Designing a minibinder against a Parcubacteria STAS domain

The binder covers a mostly helical surface of a STAS domain-containing protein from the Parcubacteria group. One target helix presents a run of largely nonpolar side chains, a second adds more beside it, and polar and charged residues line the rim. The binder, 75 residues long, lays its first two helices across this surface, with a loop and part of its third helix at one edge. All structures and binding effects described here are computed, and none has been measured.

Target sequence: MNKPTSEIRGRVAVIKFARTTHLGDDTGELLNPVIDECSGTNLRHFVLDVADVGHLNPHGFAIILGALLRAQGVGGNLVLCNANDRIKQFLESAQAPRKLFNYESVEVAVGALS

Starting binder sequence: SSRRRRRERELQEEMEEQAKFVARMAKKFFKQNGGDDKDDLKKFFKFFLRNAPRDMRRALREAIEEVLEEEEEEQ

The two are predicted to dock like this:
């Protein structure tokens, strides 16, 4: 799996996952270094762009939740964007939309965190 | 200063509240993916803790213990 890319938009870091069938056990090895690099510049707000992700398994979801907790612990937030219908269904079944939001685009997500 | 101490307490309380919510949300997600086995749920939570941010692990461990106690009571 290729490494995610990142882009800073104002006070928000946008992290785009490379094309994959799912995010799972290795999600932390992909995500954490990018978040660490962005946090070194005092960024507290993150958009995870999952447009090219087919599915989240429970381990991938747990890693994303850990990243959410980290961002909230320093007064920021973390959201998703571009989730497909399968991912949306799993987020709804876990009542995740109350705390882990998914937006229809990177631009909407960045606006919500600005 | 007293403002810094108040903000630190507020962040700690928010962290504990979010840890409880997140632990319950992770359990629901795990069970929706066919995970009814209590041993598998415990293994999943060990994975979660091992990969959680270091400064969140105490709050997450406490929240997970509460969730597992609730699971045992349901049986």
């Amino acid at each position: 799996m290729n490494k995610p890319t990142s882009e800073i938009r104002g006070r928000v870091a946008v992290i785009k996952f490379a094309r994959t069938t799912h995010l799972g056990d290795d999600t932390g090895e992909l995500l954490n270094p990018v978040i660490d690099e962005c946090s070194g510049t005092n960024l507290r707000h993150f958009v995870l762009d999952v447009a090219d992700v087919g599915h989240l398994n429970p381990h991938g979801f747990a890693i994303i939740l850990g990243a959410l907790l980290r961002a909230q612990g320093v007064g920021g937030n973390l959201v998703l964007c571009n989730a497909n219908d399968r991912i949306k269904q799993f987020l709804e079944s876990a009542q995740a939309p109350r705390k882990l939001f998914n937006y229809e685009s990177v631009e909407v997500a960045v606006g919500a965190l600005s | 200063s007293s403002r810094r101490r108040r903000r630190e307490r507020e962040l700690q309380e928010e962290m504990e509240e979010q840890a409880k919510f997140v632990a319950r949300m992770a359990k629901k997600f795990f069970k929706q993916n066919g995970g009814d086995d209590k041993d598998d749920l415990k293994k999943f939570f060990k994975f979660f803790l091992r990969n959680a941010p270091r400064d969140m692990r105490r709050a997450l461990r406490e929240a997970i213990e509460e969730v597992l106690e609730e699971e045992e009571e349901e049986q």

Each trial makes one or more swaps in the baseline, meaning the best design so far, and is compared with it. Swapped residues always belong to the binder.

Trial 1. In the Lys28 to Glu variant, the binder's predicted hold on the target is stronger. Lys28, in the first helix, rests against the target's Ala94 and hydrogen bonds to its Gln95, whereas Glu28 makes no steady contact with the target. The contacts therefore do not explain the gain. Replacing a positive charge with a negative one may help a binder rich in lysine and arginine, but that is conjecture. Glu28 joins the baseline.

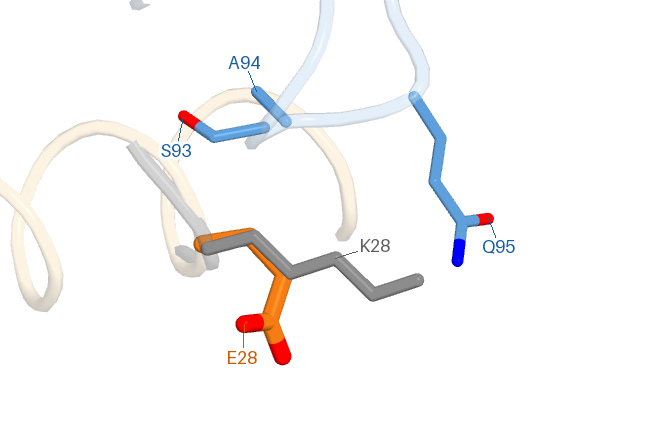
Lys28 to Glu near the target's Ser93, Ala94 and Gln95, with the old side chain gray, the new one orange and target residues blue. Each close-up shows one of several predicted models, with close polar atoms joined by dashes; some don't hold up in repeat predictions, and the text doesn't count them.

Trial 2. Swapping Met25 to Gln renders the binder far less sticky toward the target in the model. Met25 reaches from the first helix to the target's Leu65 and Ala96, and with glutamine there the binder no longer settles into a reliable position. The two side chains are similar in length, so the likely problem is polarity: an amide gives up water on burial and would find little to hydrogen bond with among these side chains. Met25 stays.

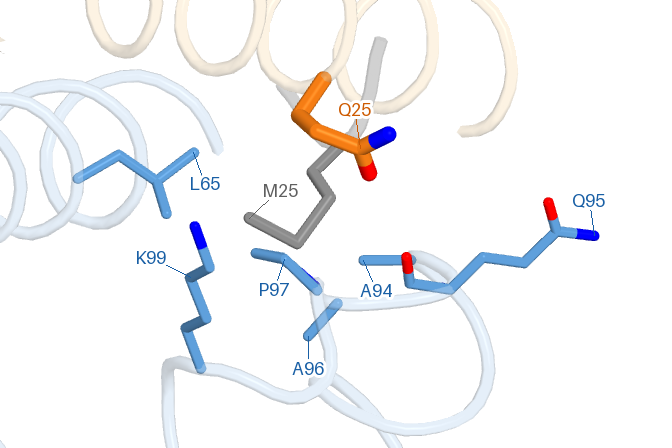
Met25 to Gln, with the target's Leu65, Ala94, Gln95 and Ala96 among the residues drawn.

Trial 3. Phe48 to Leu leaves the design a much weaker binder by prediction. Phe48, in the second helix, lies against the target's Ala62, and the variant yields no trustworthy complex. Leucine is still hydrophobic but smaller, so with these particular neighbours it may leave too much empty space over the short alanine side chain. The swap is dropped.

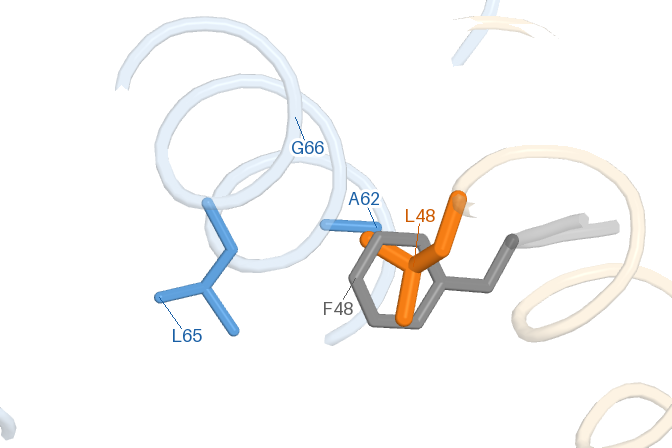
Phe48 to Leu beside the target's Ala62, Leu65 and Gly66.

Trial 4. For Phe29 to Leu, Phe44 to Asn and Phe48 to Leu together, the computed change in binding is a large decrease. In the baseline, Phe29 of the first helix nestles among the target's Leu56, Asn57, Pro58, Phe61 and Phe90. From the second helix, Phe44 covers the target's Pro58, His59 and Ala62, and Phe48 also meets that alanine. The variant cannot be placed on the target with any certainty. Removing so much aromatic surface is a plausible cause, but the swap at 48 is damaging alone on this baseline, so the effects of the other two cannot be read. None is kept.

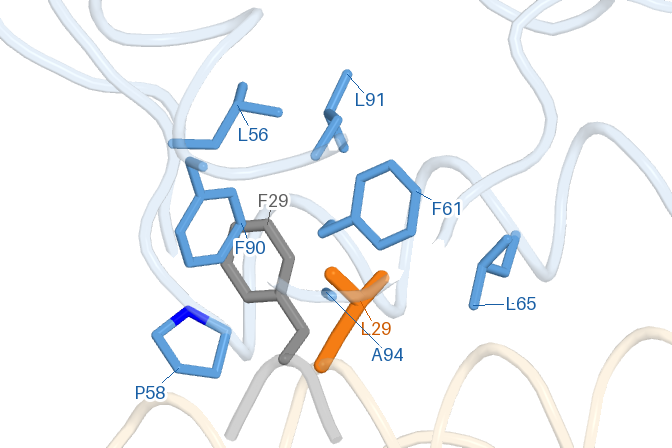
Phe29 to Leu among target residues including Leu56, Pro58, Phe61 and Phe90.

Trial 5. Carrying Asn33 to Asp, the modelled complex appears far more stable than the baseline. Asn33, late in the first helix, touches the target's Pro58. Aspartate has nearly the same shape and keeps that contact, while its negative charge adds a salt bridge to the target's Arg86. The binder's Phe29 now also leans on that arginine, and its Gln18 gains a hydrogen bond to the target's Gln72. The new charge pair is the likeliest source of the gain, since it comes at no cost in fit. Asp33 is carried forward.

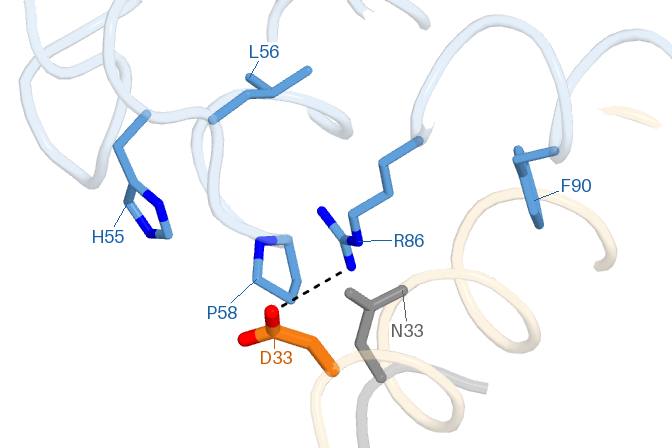
Asn33 to Asp, with the target's Leu56, Pro58, Arg86 and Phe90 nearby.

Trial 6. Under Phe48 to Trp, predicted binding to the target is severely impaired. Phe48 here contacts the target's Ala62 and Leu65, and tryptophan leaves the binder without a well-defined placement. Its double ring may be too bulky for the space against the target helix. Together with trial 3, this suggests that the position is sensitive to size when its neighbours are held fixed. The baseline is unchanged.

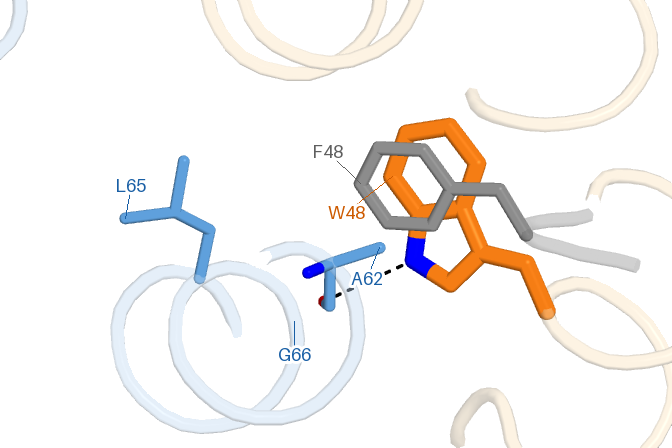
Phe48 to Trp facing the target's Ala62, Leu65 and Gly66.

Trial 7. In the variant combining Ala26 to Leu, Phe44 to Leu and Phe48 to Leu, the computed hold on the target is stronger. Ala26, in the first helix, only grazes the target's Leu65, while Leu26 packs against both that residue and the target's Ala62. Leu44 keeps the target's Pro58 and His59 but lets go of Ala62, and Leu48 keeps Ala62 but lets go of Leu65. Elsewhere, the binder's Phe21 gains the target's Leu100, Phe47 gains its Ala62, and Pro53 shifts from its Gly66 to its Leu69.

Leu26 thus reaches just the target residues that the two shortened side chains give up. This redistribution of bulk may be why Leu48 is acceptable here despite trial 3, although Asp33 has also arrived since then. No single swap can take the credit, and all three enter the baseline.

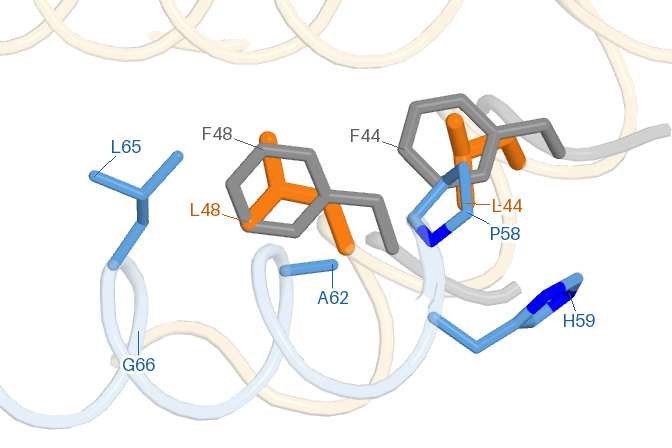
Phe44 to Leu and Phe48 to Leu over the target's Pro58, His59, Ala62, Leu65 and Gly66.

Trial 8. Leu44 to Tyr renders the modelled binder no more or less sticky, to any clear degree. Tyrosine covers the target's Pro58 and His59 just as leucine does, and the binder's Met25 and Leu48 both pick up the target's Leu65 without evident benefit. The site seems roomy enough for either an aliphatic or an aromatic side chain. Leu44 remains.

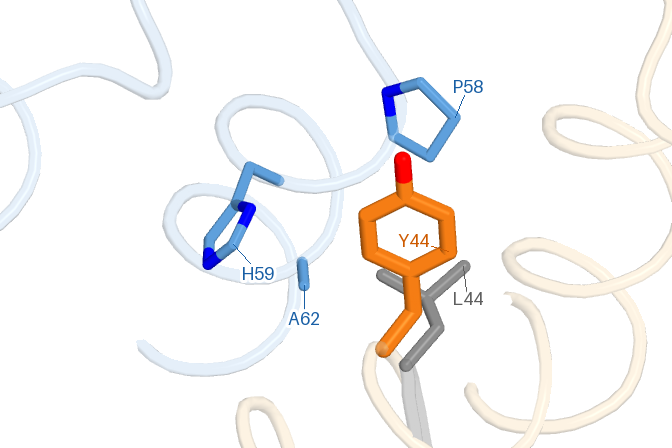
Leu44 to Tyr next to the target's Pro58, His59 and Ala62.

Trial 9. Leu26 to Phe is predicted to leave a weaker binder. The ring keeps the target's Ala62 and Leu65 and extends to its Pro58, but contacts shift along the first helix. The binder's Phe21 trades the target's Lys99 and Leu100 for Pro97, Met25 trades the target's Phe90 for Ala96, and Glu28 meets the target's Ala94. The larger side chain probably nudges the helix out of its better seating, which would outweigh the local gain. Leu26 is retained.

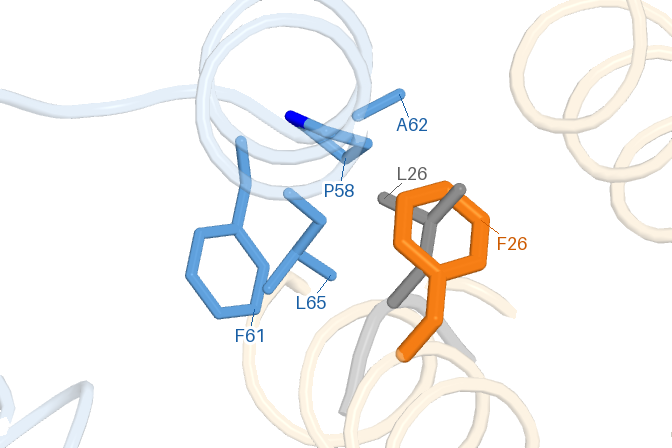
Leu26 to Phe against the target's Pro58, Phe61, Ala62 and Leu65.

Trial 10. For Glu17 to Leu, the expected change in binding is essentially none. Glu17, in the first helix, forms a salt bridge with the target's Lys99. Leucine finds no lasting partner, and the binder's Phe21 loses the target's Leu100. This peripheral charge pair seems to contribute little, perhaps because water competes for both partners. The baseline keeps Glu17.

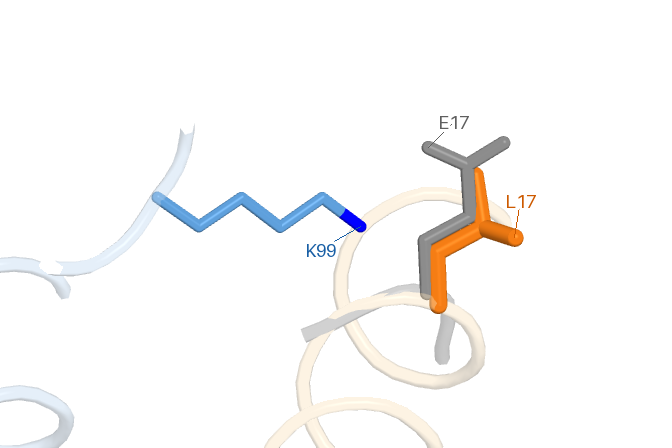
Glu17 to Leu beside the target's Lys99.

Trial 11. Carrying Met25 to Leu, Leu44 to Ala and Leu60 to Arg, the predicted complex appears far less stable than the baseline. Leu25 keeps the target's Phe61 and Phe90 but loses its Ala94 and Gln95, which methionine reaches. Ala44 only brushes the target's Pro58, His59 and Ala62. Position 60, in the third helix, hardly meets the target's Leu69 before or after. The binder's Phe21, Leu26 and Phe47 also shed contacts with the target's Leu100, Leu65 and Ala62 respectively. New polar links, from binder Asp40 to target His59 and from binder Lys43 to target Asp25, do not make up the difference. Thinner hydrophobic packing is a likely cause, though the swaps cannot be separated. All three are discarded.

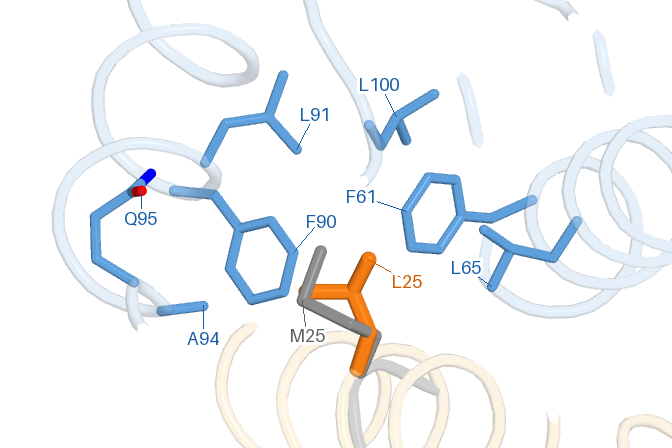
Met25 to Leu among target residues including Phe61, Leu65, Phe90, Ala94 and Gln95.

Trial 12. Under Phe47 to Trp, computed binding is roughly preserved. Either ring, projecting from the second helix, rests on the target's His59, Ala62 and Ile63, although with tryptophan the binder's Leu48 loses the target's Ala62. This position appears to have room for the extra bulk but no use for it. Phe47 stays.

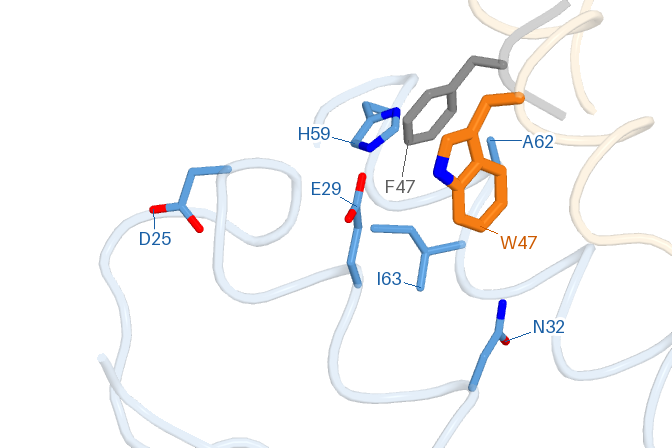
Phe47 to Trp, with the target's His59, Ala62 and Ile63 among the residues drawn.

Trial 13. In the Leu26 to Asn variant, the predicted hold on the target is far weaker. Leu26 sits on the target's Ala62 and Leu65, and asparagine, though similar in size, gives no dependable binding arrangement. Earlier baselines manage with just an alanine here, so burying a polar amide on this nonpolar patch is probably more costly than the lost packing alone. The swap is not adopted.

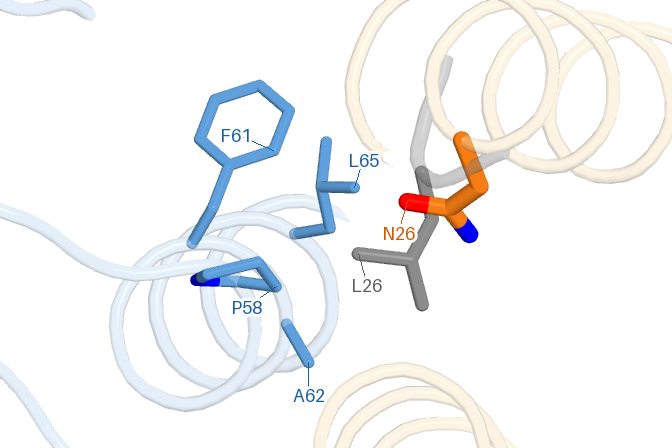
Leu26 to Asn, with the variant laid onto the earlier design's pose beside the target's Pro58, Phe61, Ala62 and Leu65.

Trial 14. Pro53 to Thr renders the binder less sticky in the model. Pro53, in the loop after the second helix, lies on the target's Leu69 and Arg70, and threonine keeps only the arginine. The first helix shifts much as in trial 9, with the binder's Phe21 leaving the target's Lys99 and Leu100, and here Met25 loses the target's Phe61. Proline may serve both as a small nonpolar contact and as a brace for the loop. It stays in the baseline.

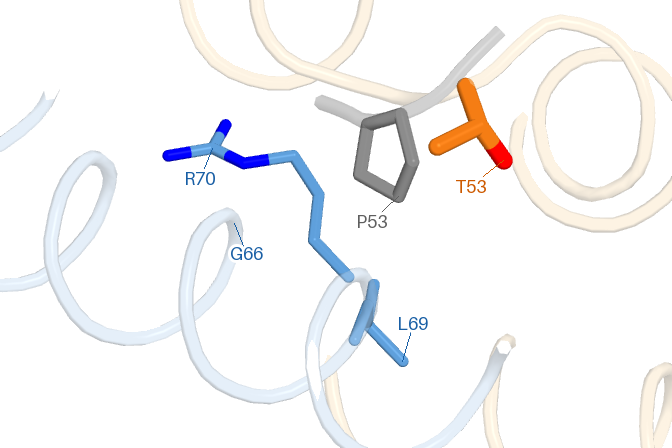
Pro53 to Thr near the target's Gly66, Leu69 and Arg70.

Trial 15. Met25 to Glu, Phe47 to Pro and Leu48 to Ala together leave a far weaker binder by prediction. Met25 contacts the target's Phe61, Phe90, Ala94 and Gln95, Phe47 its His59, Ala62 and Ile63, and Leu48 its Ala62. No credible complex emerges for the variant. Each swap is suspect: glutamate puts a charge in a nonpolar pocket, proline tends to break a helix, and alanine removes packing. Their shares are unknown, and none is carried forward.

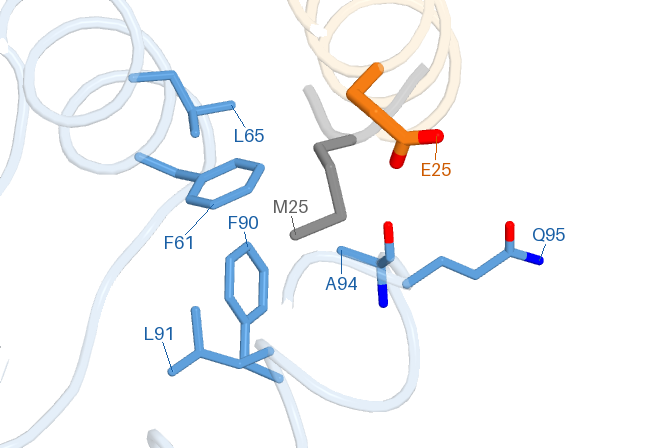
Met25 to Glu facing target residues including Phe61, Leu65, Phe90 and Ala94.

Trial 16. For Asn51 to Gln, the modelled change in binding is negligible. At the end of the second helix, both residues hydrogen bond to the target's Asn32, touch its Ile63 and make a backbone hydrogen bond with its Arg70. The longer amide apparently does the same job, and Asn51 is kept.

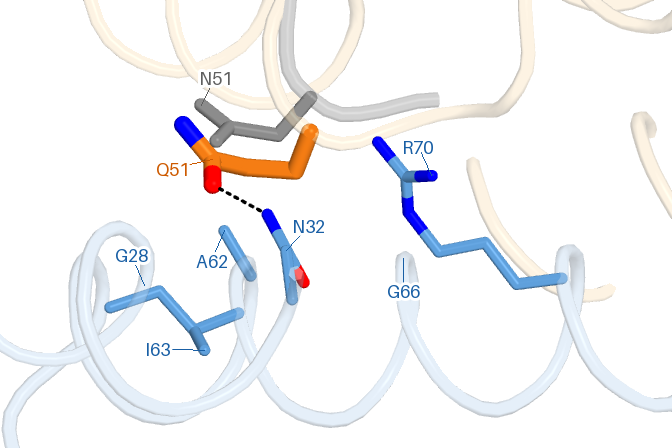
Asn51 to Gln, with the target's Asn32, Ile63 and Arg70 among the residues drawn.

Trial 17. Carrying Ala52 to Ser, the computed complex appears more stable than the baseline. In the loop, Ala52 skims the target's Arg70, while Ser52 skims its Gly66 and Leu69. Such faint contacts do not account for the gain, though the hydroxyl might steady the binder's own turn. Ser52 is adopted.

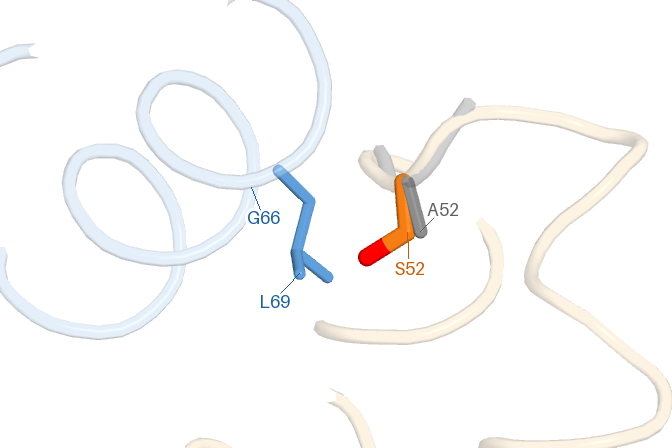
Ala52 to Ser beside the target's Gly66 and Leu69.

The design from trial 17 is the best overall. It carries Leu26, Glu28, Asp33, Leu44, Leu48 and Ser52, has a confidently modelled interface, and is predicted to bind far better than the starting design.

Final binder sequence: SSRRRRRERELQEEMEEQAKFVARMLKEFFKQDGGDDKDDLKKLFKFLLRNSPRDMRRALREAIEEVLEEEEEEQ

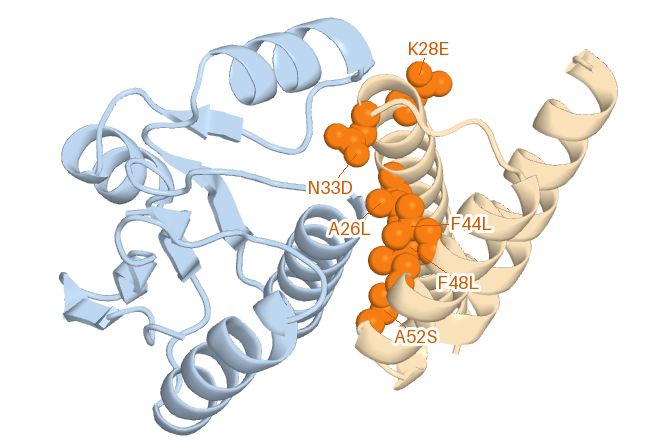
The whole final complex, with the target pale blue, the binder pale orange and the side chains that differ from the start as orange spheres.

For this target, the predictions favor a closely fitted hydrophobic centre with a negative charge at its edge. The binder's Met25 and Phe29 cover the patch around the target's Phe61 and Phe90, and a long nonpolar side chain appears to suit position 25, while Phe29 has no isolated test. Aspartate at binder position 33, paired with the target's Arg86, gives the largest predicted gain from a single swap. Over the target's Pro58, Ala62 and Leu65, the models prefer leucines at binder positions 26, 44 and 48 as a set, with tyrosine acceptable at 44. Binder position 47 takes either phenylalanine or tryptophan, and 51 either amide. Glu28, Ser52 and Pro53 are also favored in the binder, while its salt bridge to the target's Lys99 seems optional.

The predictions argue against polar side chains at binder positions 25 and 26, phenylalanine at 26, tryptophan at 48 and threonine at 53. They also warn against shrinking Phe48, or several central side chains at once, unless a neighbour fills the space.